# Antibody Fv variants against a winged helix domain protein

The target is a winged helix DNA-binding domain-containing protein from Candidatus Thorarchaeota.

Target sequence: MGLDGDLLSALVGLMEEDRETMVPTRLSILVYLYFTQNATFPVLQKKLGLTSGNLSSHLRKLEELGLIRISKRFVDLKPTTFAVLTKEGAERVRNQMVRMRELVSMVVNKEPKSEE

Starting Fv (H: heavy chain, L: light chain, each numbered sequentially; target residues carry no prefix): VH: EVQLVESGGGLVKPGGSLKLSCAASGFTFSSYWMSWVRQTPEKRLELVAHIFSSGSLTYYPDTVKGRFTISRDNAKNTLYLQMSSLKSEDTAMYYCTRDGSKKNEFAYWGQGTTLTVSS VL: DIVMTQSHKFMSTSVGDRVSITCKASQDVNNYLAWYQQRPGQSPKLLIYSASNRHTGVPDRFTGSGSGTDFTFTISSVQAEDLAVYYCQQGLGLNDTFGGGTKLEIK

A model of the two together, with the target as the first chain:
Amino acid sequence: MGLDGDLLSALVGLMEEDRETMVPTRLSILVYLYFTQNATFPVLQKKLGLTSGNLSSHLRKLEELGLIRISKRFVDLKPTTFAVLTKEGAERVRNQMVRMRELVSMVVNKEPKSEE
Amino acid sequence: EVQLVESGGGLVKPGGSLKLSCAASGFTFSSYWMSWVRQTPEKRLELVAHIFSSGSLTYYPDTVKGRFTISRDNAKNTLYLQMSSLKSEDTAMYYCTRDGSKKNEFAYWGQGTTLTVSS
Amino acid sequence: DIVMTQSHKFMSTSVGDRVSITCKASQDVNNYLAWYQQRPGQSPKLLIYSASNRHTGVPDRFTGSGSGTDFTFTISSVQAEDLAVYYCQQGLGLNDTFGGGTKLEIK
């Protein structure tokens, strides 16, 4: 079996561009925010089934990468933390999903060869 | 030199449609997010839409979502705004802008084109 | 939506004076805040980005400060050509919003 240039490029892209966002929790956070633009910490915790420590750690990493921003606001007189998707984050999620679709297509649509 | 030149504004009745264009030059158009920002008669500035450099991703505020479509032709260095179901509150000067994706600032603006929605 | 409030719609000053224009965000926008100048009959022009950084070619008399929710734009020595409306704009996420503008009048 030989790897073609398109498959190798997709694999390299995942290793180089998507390494930090291939973590399942971070991918889930980003995809959720792709459709919602922002969410509160409690909403993310509830919707994704995360402990607060786990969620906090992943949000910190996503903020460090510039893919989200943390914003605080009072809701019903309580300080509430929002995770907000950035333009860079939206672009990164879209590009990552395109790469994943290509990789899935290459594997699912190709079988190990059998000579005729 | 970065240049953005809007065109296509005019007078339209409520419920009507109009398409705006923006000719871009002086930069690699296909490398940048582009946006439309409008200025109302009360001089308020409002985001209308963003479009990703390839054209595959867009964003709209709720006020125009479903009625307006931003698009681009990277081969012609042209940005578009298709507006439908127009309302009197859409009356404004419409500016084409080059969007700063990391810093979220609008560093370059065209001269604008005016849309008036009136009976 | 993040509401950006400029509490003064008009401010009057004289050439050579120091003037400050304020902007308040309805939630923390960190330093993702820009200031624009719009002179009569012209398009908006970016002056300050990231709360405090001058855009290329912007004179040193224009400065920005603040972070979070409270921001200030300052002209250290007003010139006659500074007659304009000044807008703040937050860029925290995808839904950029602008303040209502402060018109600087020079007497």
């Amino acid at each position: 079996m030989g790897l073609d240039g398109d498959l190798l490029s997709a694999l390299v892209g995942l290793m180089e561009e998507d390494r930090e966002t291939m973590v399942p929790t971070r991918l889930s956070i980003l995809v959720y925010l792709y459709f919602t633009q922002n969410a509160t910490f409690p909403v993310l915790q509830k919707k994704l089934g995360l402990t607060s420590g786990n969620l906090s750690s992943h949000l910190r990493k996503l903020e460090e990468l510039g893919l989200i921003r943390i914003s605080k606001r009072f809701v019903d007189l309580k300080p509430t933390t929002f995770a907000v998707l950035t333009k860079e984050g939206a672009e990164r999620v879209r590009n990552q999903m395109v790469r994943m679709r290509e990789l899935v297509s290459m594997v699912v649509n190709k079988e190990p060869k059998s000579e005729e | 030199e970065v240049q953005l030149v809007e065109s296509g504004g005019g007078l339209v009745k409520p419920g009507g449609s109009l398409k705006l264009s923006c000719a871009a030059s002086g930069f690699t158009f296909s490398s940048y997010w582009m946006s439309w920002v409008r200025q109302t008669p009360e001089k308020r500035l409002e985001l209308v839409a963003h479009i990703f450099s390839s054209g595959s991703l867009t964003y709209y505020p709720d006020t125009v979502k479903g009625r307006f479509t931003i698009s681009r032709d990277n081969a012609k260095n042209t940005l578009y705004l298709q507006m439908s179901s127009l309302k009197s509150e859409d009356t404004a000067m419409y500016y084409c802008t080059r969007d700063g994706s990391k810093k979220n600032e609008f560093a370059y603006w065209g001269q604008g084109t005016t849309l008036t929605v009136s009976s | 939506d993040i509401v950006m409030t400029q509490s003064h719609k008009f401010m009057s000053t004289s050439v050579g004076d120091r003037v400050s224009i304020t902007c308040k965000a309805s939630q923390d926008v960190n330093n993702y805040l820009a200031w624009y100048q719009q002179r009569p009959g012209q398009s908006p022009k970016l002056l300050i980005y990231s709360a405090s950084n001058r855009h290329t070619g912007v004179p040193d008399r224009f400065t920005g400060s603040g972070s979070g929710t409270d921001f200030t734009f300052t002209i250290s020595s007003v010139q006659a050509e500074d007659l304009a409306v000044y807008y703040c704009q937050q860029g925290l996420g995808l839904n950029d919003t602008f303040g209502g503008g402060t018109k600087l009048e020079i007497k």

All structures and binding outcomes described here come from computation, not from experiment.

## The light chain at the target strands

The variant combining L:D28W and L:L92I is predicted to bind far worse than the starting design, which serves as the initial reference. In the reference, L:D28 forms backbone hydrogen bonds with S71 and K72, while L:L92 lies against R69 and V84. The variant has no reliable docked structure. A bulky indole or a β-branched side chain could disturb this close fit, but the two effects cannot be separated.

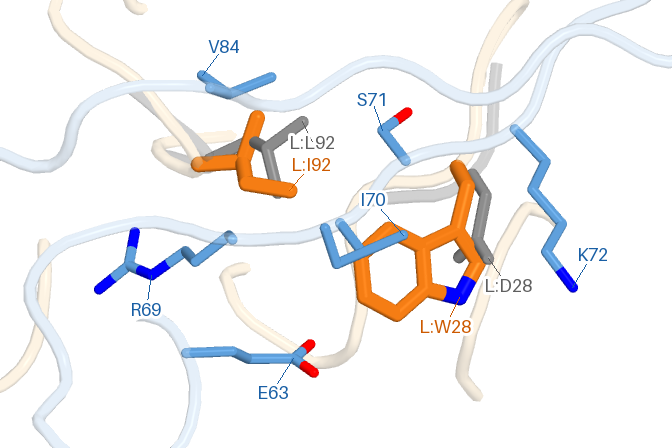
L:D28W and L:L92I are overlaid on the earlier pose near R69, S71, K72 and V84, with old side chains gray, new ones orange and target residues blue. Each close-up shows one of several predicted models, with close polar atoms joined by dashes; a bond that most other predictions lack is treated as absent in the text.

L:L92A alone also scores far below the reference. Leucine covers V84 and part of R69 while its backbone hydrogen-bonds to R69, and with alanine the model cannot place the Fv with confidence. A methyl group is probably too small to fill this space.

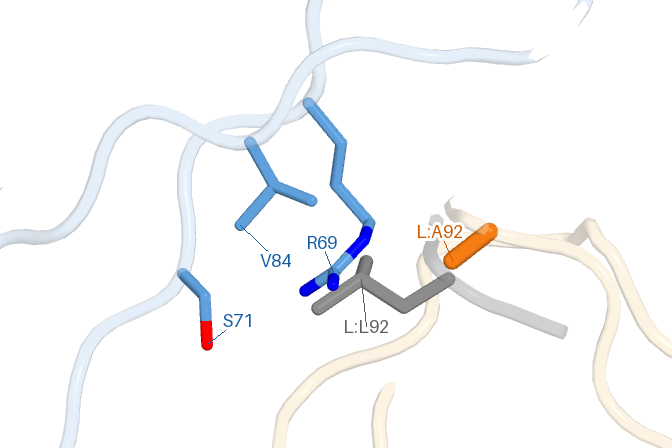
L:L92A is shown with R69, S71 and V84.

## CDR-H3 and the charged residues

H:N104D is expected to enhance affinity, and this variant becomes the reference. The asparagine rests against K87, whereas the aspartate forms a salt bridge with R69. Hydrogen bonds also appear from L:Q27 to R73 and from the L:G93 backbone to K87, although the H:D99–K87 salt bridge and the H:Y59–Q37 contact disappear. A carboxylate plausibly suits this spot because two basic target residues lie nearby.

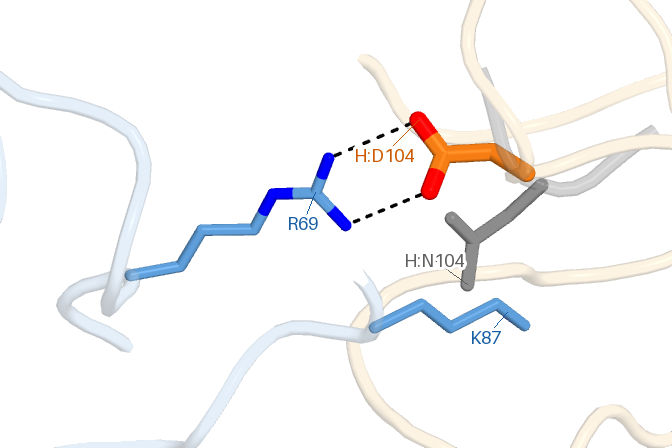
H:N104D is shown with R69 and K87.

With H:K103Y, predicted binding falls far below the reference. The lysine forms a salt bridge with E91, and the tyrosine variant yields no dependable pose. Losing the positive charge may be responsible, as may fitting a rigid ring in place of a flexible chain.

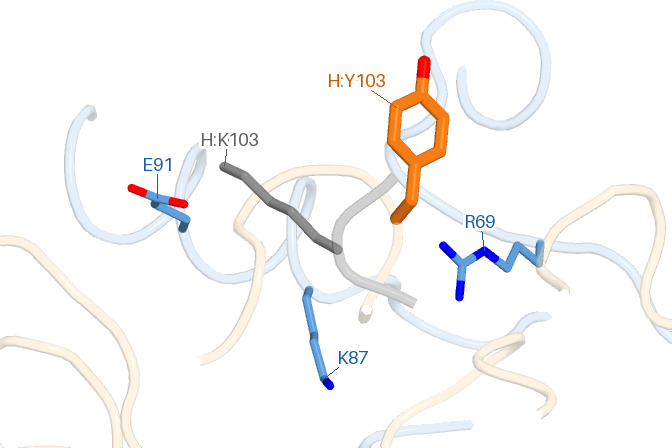
H:K103Y is shown with R69, K87 and E91.

## CDR-L3 and CDR-H2

Together, L:G91A and L:L94F are expected to reduce affinity sharply. In the reference, the L:G91 backbone hydrogen-bonds to R69 and L:L94 lies against K87. The variant's placement is uncertain, so its contacts cannot be read. Both edits add bulk, and replacing glycine also restricts the shapes the loop can adopt.

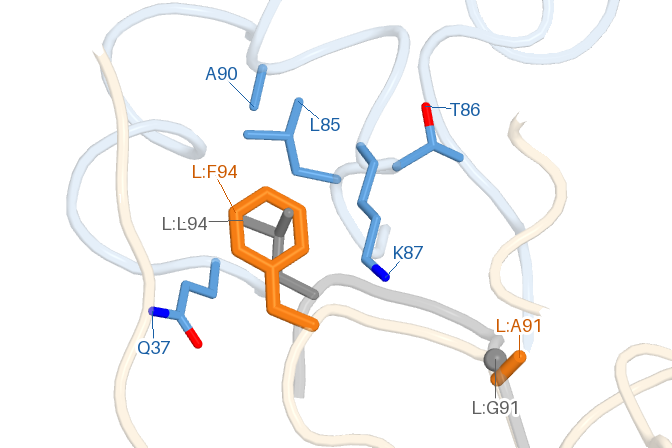
L:L94F and L:G91A are shown with Q37, T86, K87 and A90.

The pair H:S56N and H:L57M scores about level with the reference and is not retained. H:N56 keeps the backbone hydrogen bond to R94 and adds a hydrogen bond to N95. H:M57 still meets Y34 and R94 but lacks the leucine's contact with A90. Elsewhere, H:Y59 returns to Q37 and H:D104 adds a salt bridge with K87. These extra contacts bring no net predicted gain.

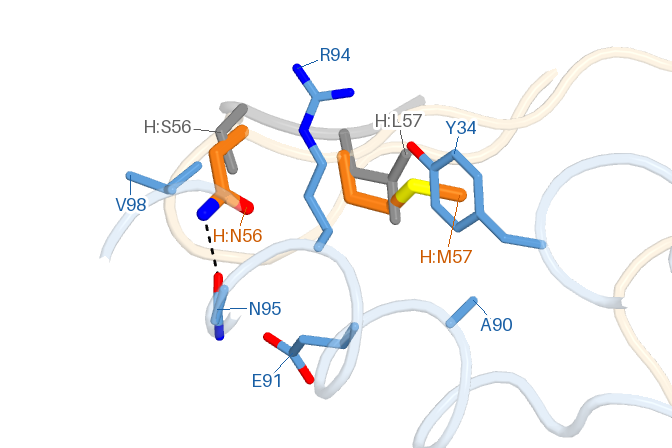
H:L57M and H:S56N are shown with Y34, A90, R94 and N95.

## Around R69 and K87

A variant carrying L:Y32F and L:G91P is predicted to bind far worse, and no trustworthy complex emerges. Both original residues hydrogen-bond to R69, the tyrosine through its side chain and the glycine through its backbone. Phenylalanine lacks the hydroxyl and proline constrains the backbone, so either could upset the setting of this arginine.

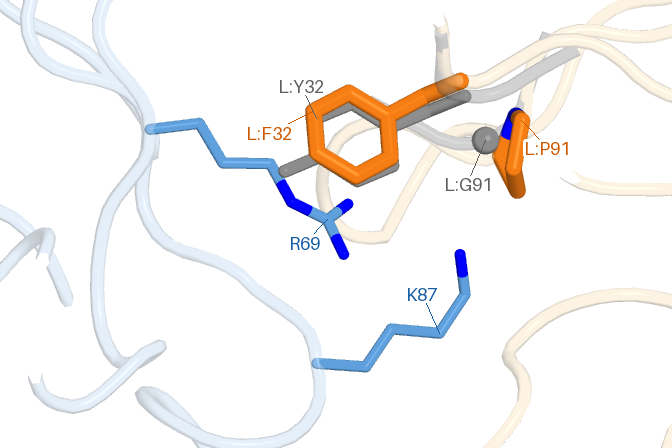
L:Y32F and L:G91P are overlaid on the earlier pose beside R69 and K87.

Combining L:L94T with L:D96Q likewise gives a score far below the reference. L:L94 normally supplies a nonpolar surface for K87, and L:D96 pairs with its charge. Shortening the first and neutralizing the second removes two kinds of support at once, which may explain why the docking becomes unreliable.

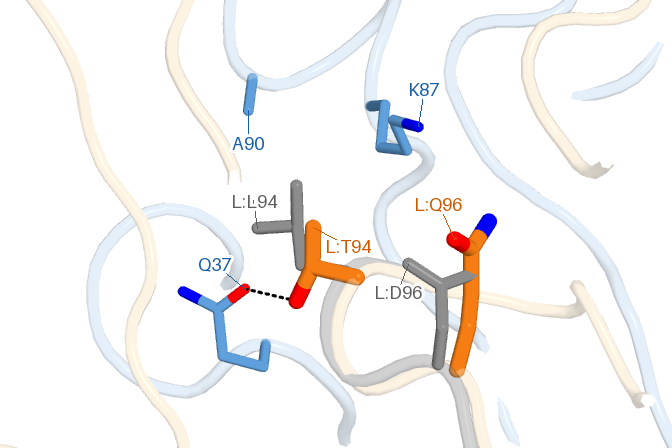
L:L94T and L:D96Q are shown with Q37, K87 and A90.

## The target helix from K87 to R94

The edits H:W33M, H:S56G and L:G91K are expected to reduce affinity greatly. In the reference, H:W33 touches K87 and hydrogen-bonds to E91, while the backbones of H:S56 and L:G91 bond to R94 and R69, respectively. The variant has no well-defined binding mode. A lysine close to R69 could be repelled, but no edit is isolated here.

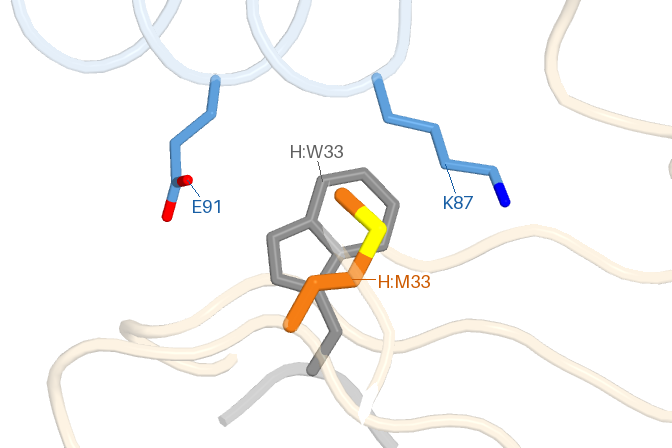
H:W33M is shown with K87 and E91.

On its own, H:F52R is predicted to bind far worse. The phenyl ring lies against A90 and E91, and the arginine leaves the pose unresolved. Although arginine could in principle pair with E91, the position appears to prefer a nonpolar surface, and K87 and R94 may disfavor another positive charge.

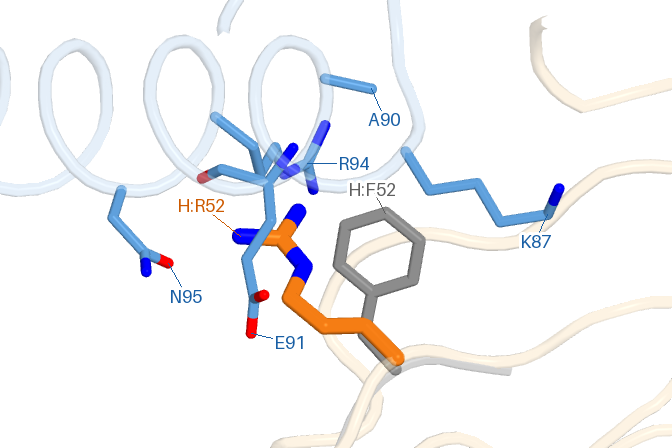
H:F52R is overlaid on the earlier pose near K87, A90, E91 and R94.

The variant with H:H50E, H:S56E and L:L94F scores below the reference. The glutamates form salt bridges with K87 and R94, respectively, and L:F94 extends the leucine's K87 contact to T86 and A90. However, the H:S56 backbone bond to R94 disappears, as do the L:Q27–S71, L:G93–K87 and backbone-to-backbone L:D28–K72 bonds. The new charge pairs and other added contacts apparently fail to compensate. Since L:F94 can be accommodated here, L:G91A becomes the likelier cause of the earlier loss of pose.

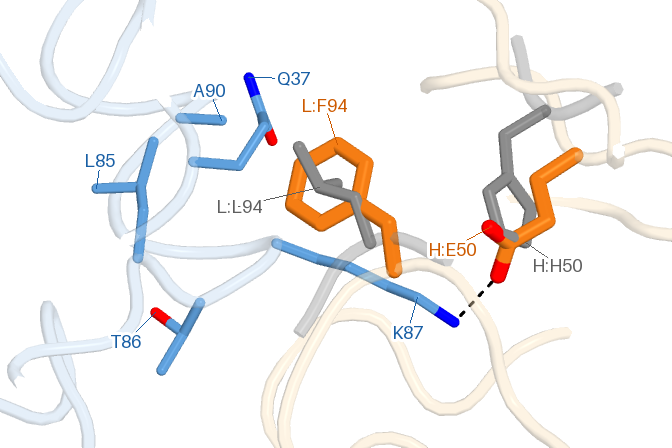
L:L94F and H:H50E are shown with T86, K87 and A90.

H:W33I with H:E105Y is predicted to bind better and replaces the reference, keeping H:D104. Isoleucine preserves the K87 contact but gives up the tryptophan's packing and hydrogen bond with E91. H:F52 leaves A90, and both it and H:K103 now lie against K87. Position H:105 has no persistent target contact before or after. Closer packing around K87 may account for the gain, though an indirect effect of H:Y105 is also possible.

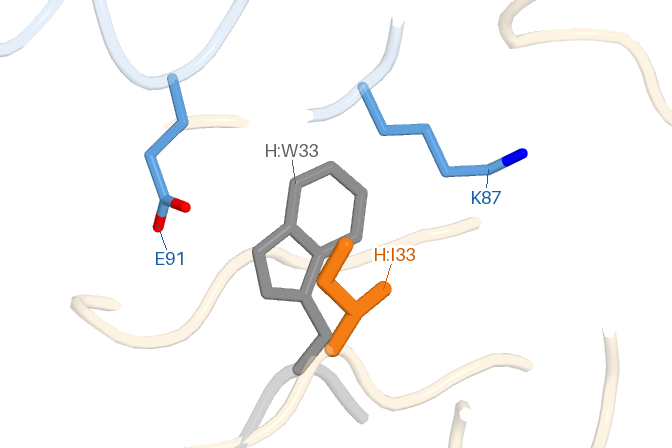
H:W33I is shown with K87 and E91.

Against this reference, H:I33V, H:S56I and L:L92F together score far lower. The shorter valine no longer holds contact with K87, and H:I56 only grazes R94, without the backbone bond. L:F92 keeps the leucine's contacts and adds S71, but backbone bonds from H:K103 to K87 and from L:D28 to K72 are lost. The interface seems to loosen at several points, with no single edit clearly responsible.

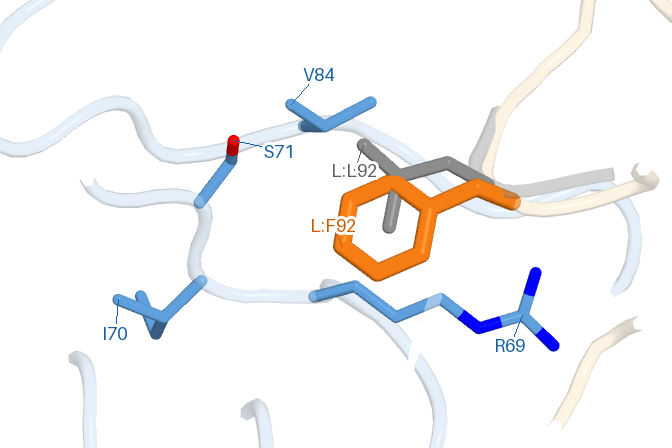
L:L92F is shown with R69, S71 and V84.

## CDR-L1 and the heavy-chain loops

L:N31K leaves predicted affinity essentially unchanged and is set aside. Neither asparagine nor lysine makes a lasting target contact, consistent with a position outside the interface.

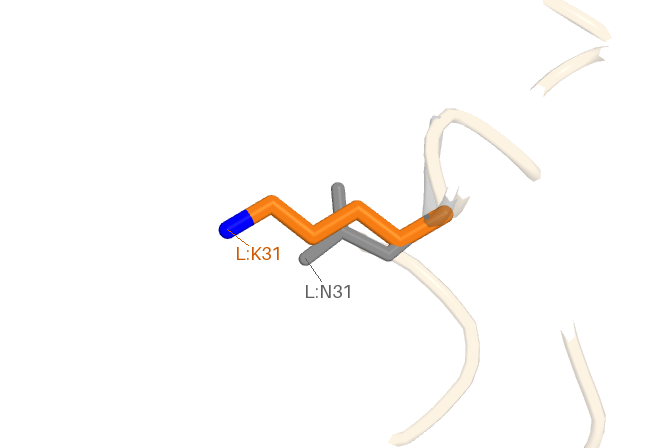
L:N31K is shown with no target residue close enough to draw.

H:D104W with L:Q27D is expected to reduce affinity. The tryptophan loses the R69 salt bridge and only brushes R69 and K87. L:D27 gains a salt bridge with R73 but drops the glutamine's hydrogen bond to S71, while H:K103 shifts from K87 to E88. The result fits the value of aspartate at H:104, although the L:27 edit may also contribute.

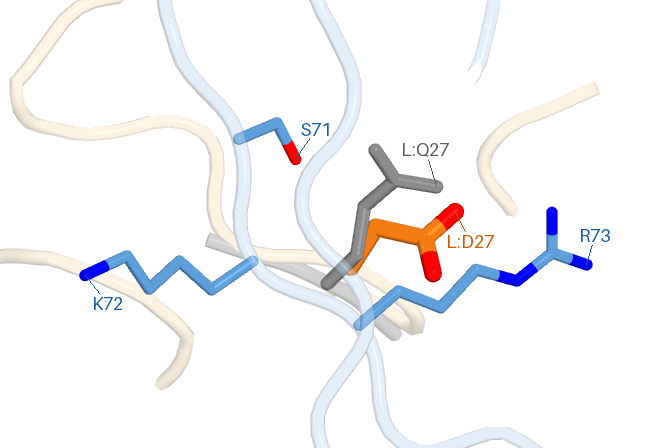
L:Q27D is shown with S71, K72 and R73.

The combination of H:S53P, L:N30G and L:N31K is predicted to bind better and becomes the reference. Hydrogen bonds are lost from H:S53 to E91, from L:N30 to the I70 backbone and from the H:K103 backbone to K87. The proline scarcely reaches E91, and neither L:G30 nor L:K31 maintains a target contact, so the contacts do not explain the gain. Because L:N31K alone makes little difference, altered loop shape from the proline or glycine is a possible cause.

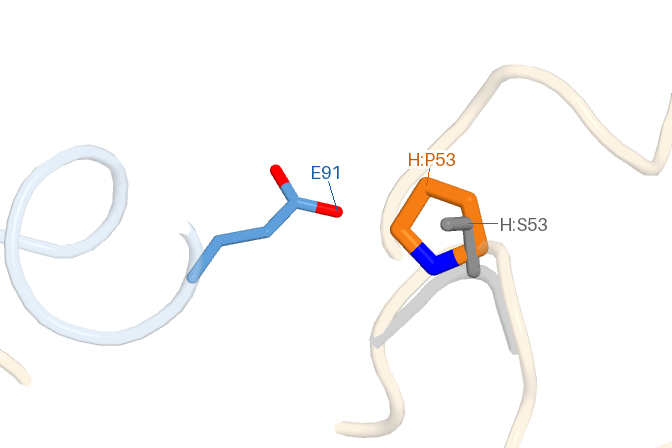
H:S53P is shown with E91.

L:G93R scores far below this reference. The glycine backbone hydrogen-bonds to K87, and with arginine no credible pose is found. A long, positive side chain probably crowds this closely fitted part of CDR-L3.

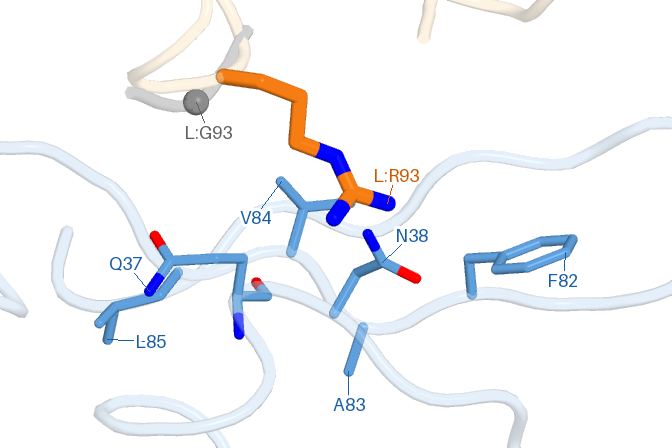
L:G93R is overlaid on the earlier pose near Q37, N38, V84 and L85.

## The resulting design

The best design carries H:W33I, H:S53P, H:N104D, H:E105Y, L:N30G and L:N31K. It is predicted to bind far better than the starting Fv, with a confidently modelled interface.

Final sequence: VH: EVQLVESGGGLVKPGGSLKLSCAASGFTFSSYIMSWVRQTPEKRLELVAHIFPSGSLTYYPDTVKGRFTISRDNAKNTLYLQMSSLKSEDTAMYYCTRDGSKKDYFAYWGQGTTLTVSS VL: DIVMTQSHKFMSTSVGDRVSITCKASQDVGKYLAWYQQRPGQSPKLLIYSASNRHTGVPDRFTGSGSGTDFTFTISSVQAEDLAVYYCQQGLGLNDTFGGGTKLEIK

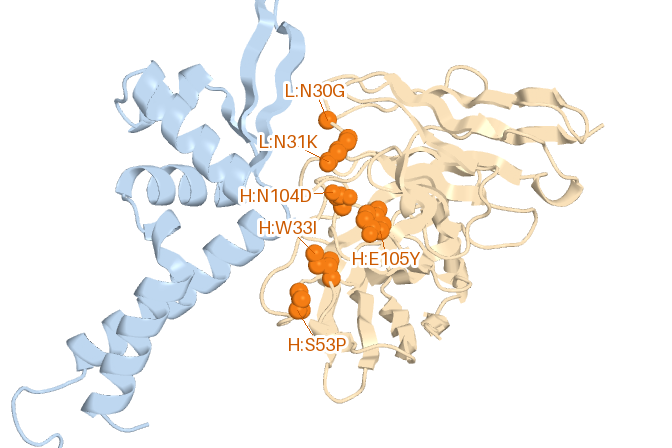
The final complex is shown with the target pale blue, the binder pale orange and side chains that differ from the start as orange spheres.

## What the target favors

The predictions favor an interface built around K87 and R69. K87 is enclosed by H:I33, H:H50, H:F52, H:K103 and L:L94, with L:D96 supplying a countercharge. R69 pairs with aspartate at H:104, lies against L:Y32 and bonds to the CDR-L3 backbone. That loop fares best with glycine at L:91 and L:93 and leucine at L:92 covering V84, though L:91 is only ever changed alongside other positions.

At the flanks, the favored design keeps nonpolar H:F52 and H:L57 against the helix, and L:Q27 and L:D28 hydrogen-bonded along S71 and K72. Hydrogen bonds from H:33 and H:53 to E91 appear dispensable.

The predictions argue against arginine at H:52 or L:93, tyrosine at H:103 and alanine at L:92. They also caution against adding salt bridges at the expense of existing hydrogen bonds, since more contacts do not reliably mean better predicted binding.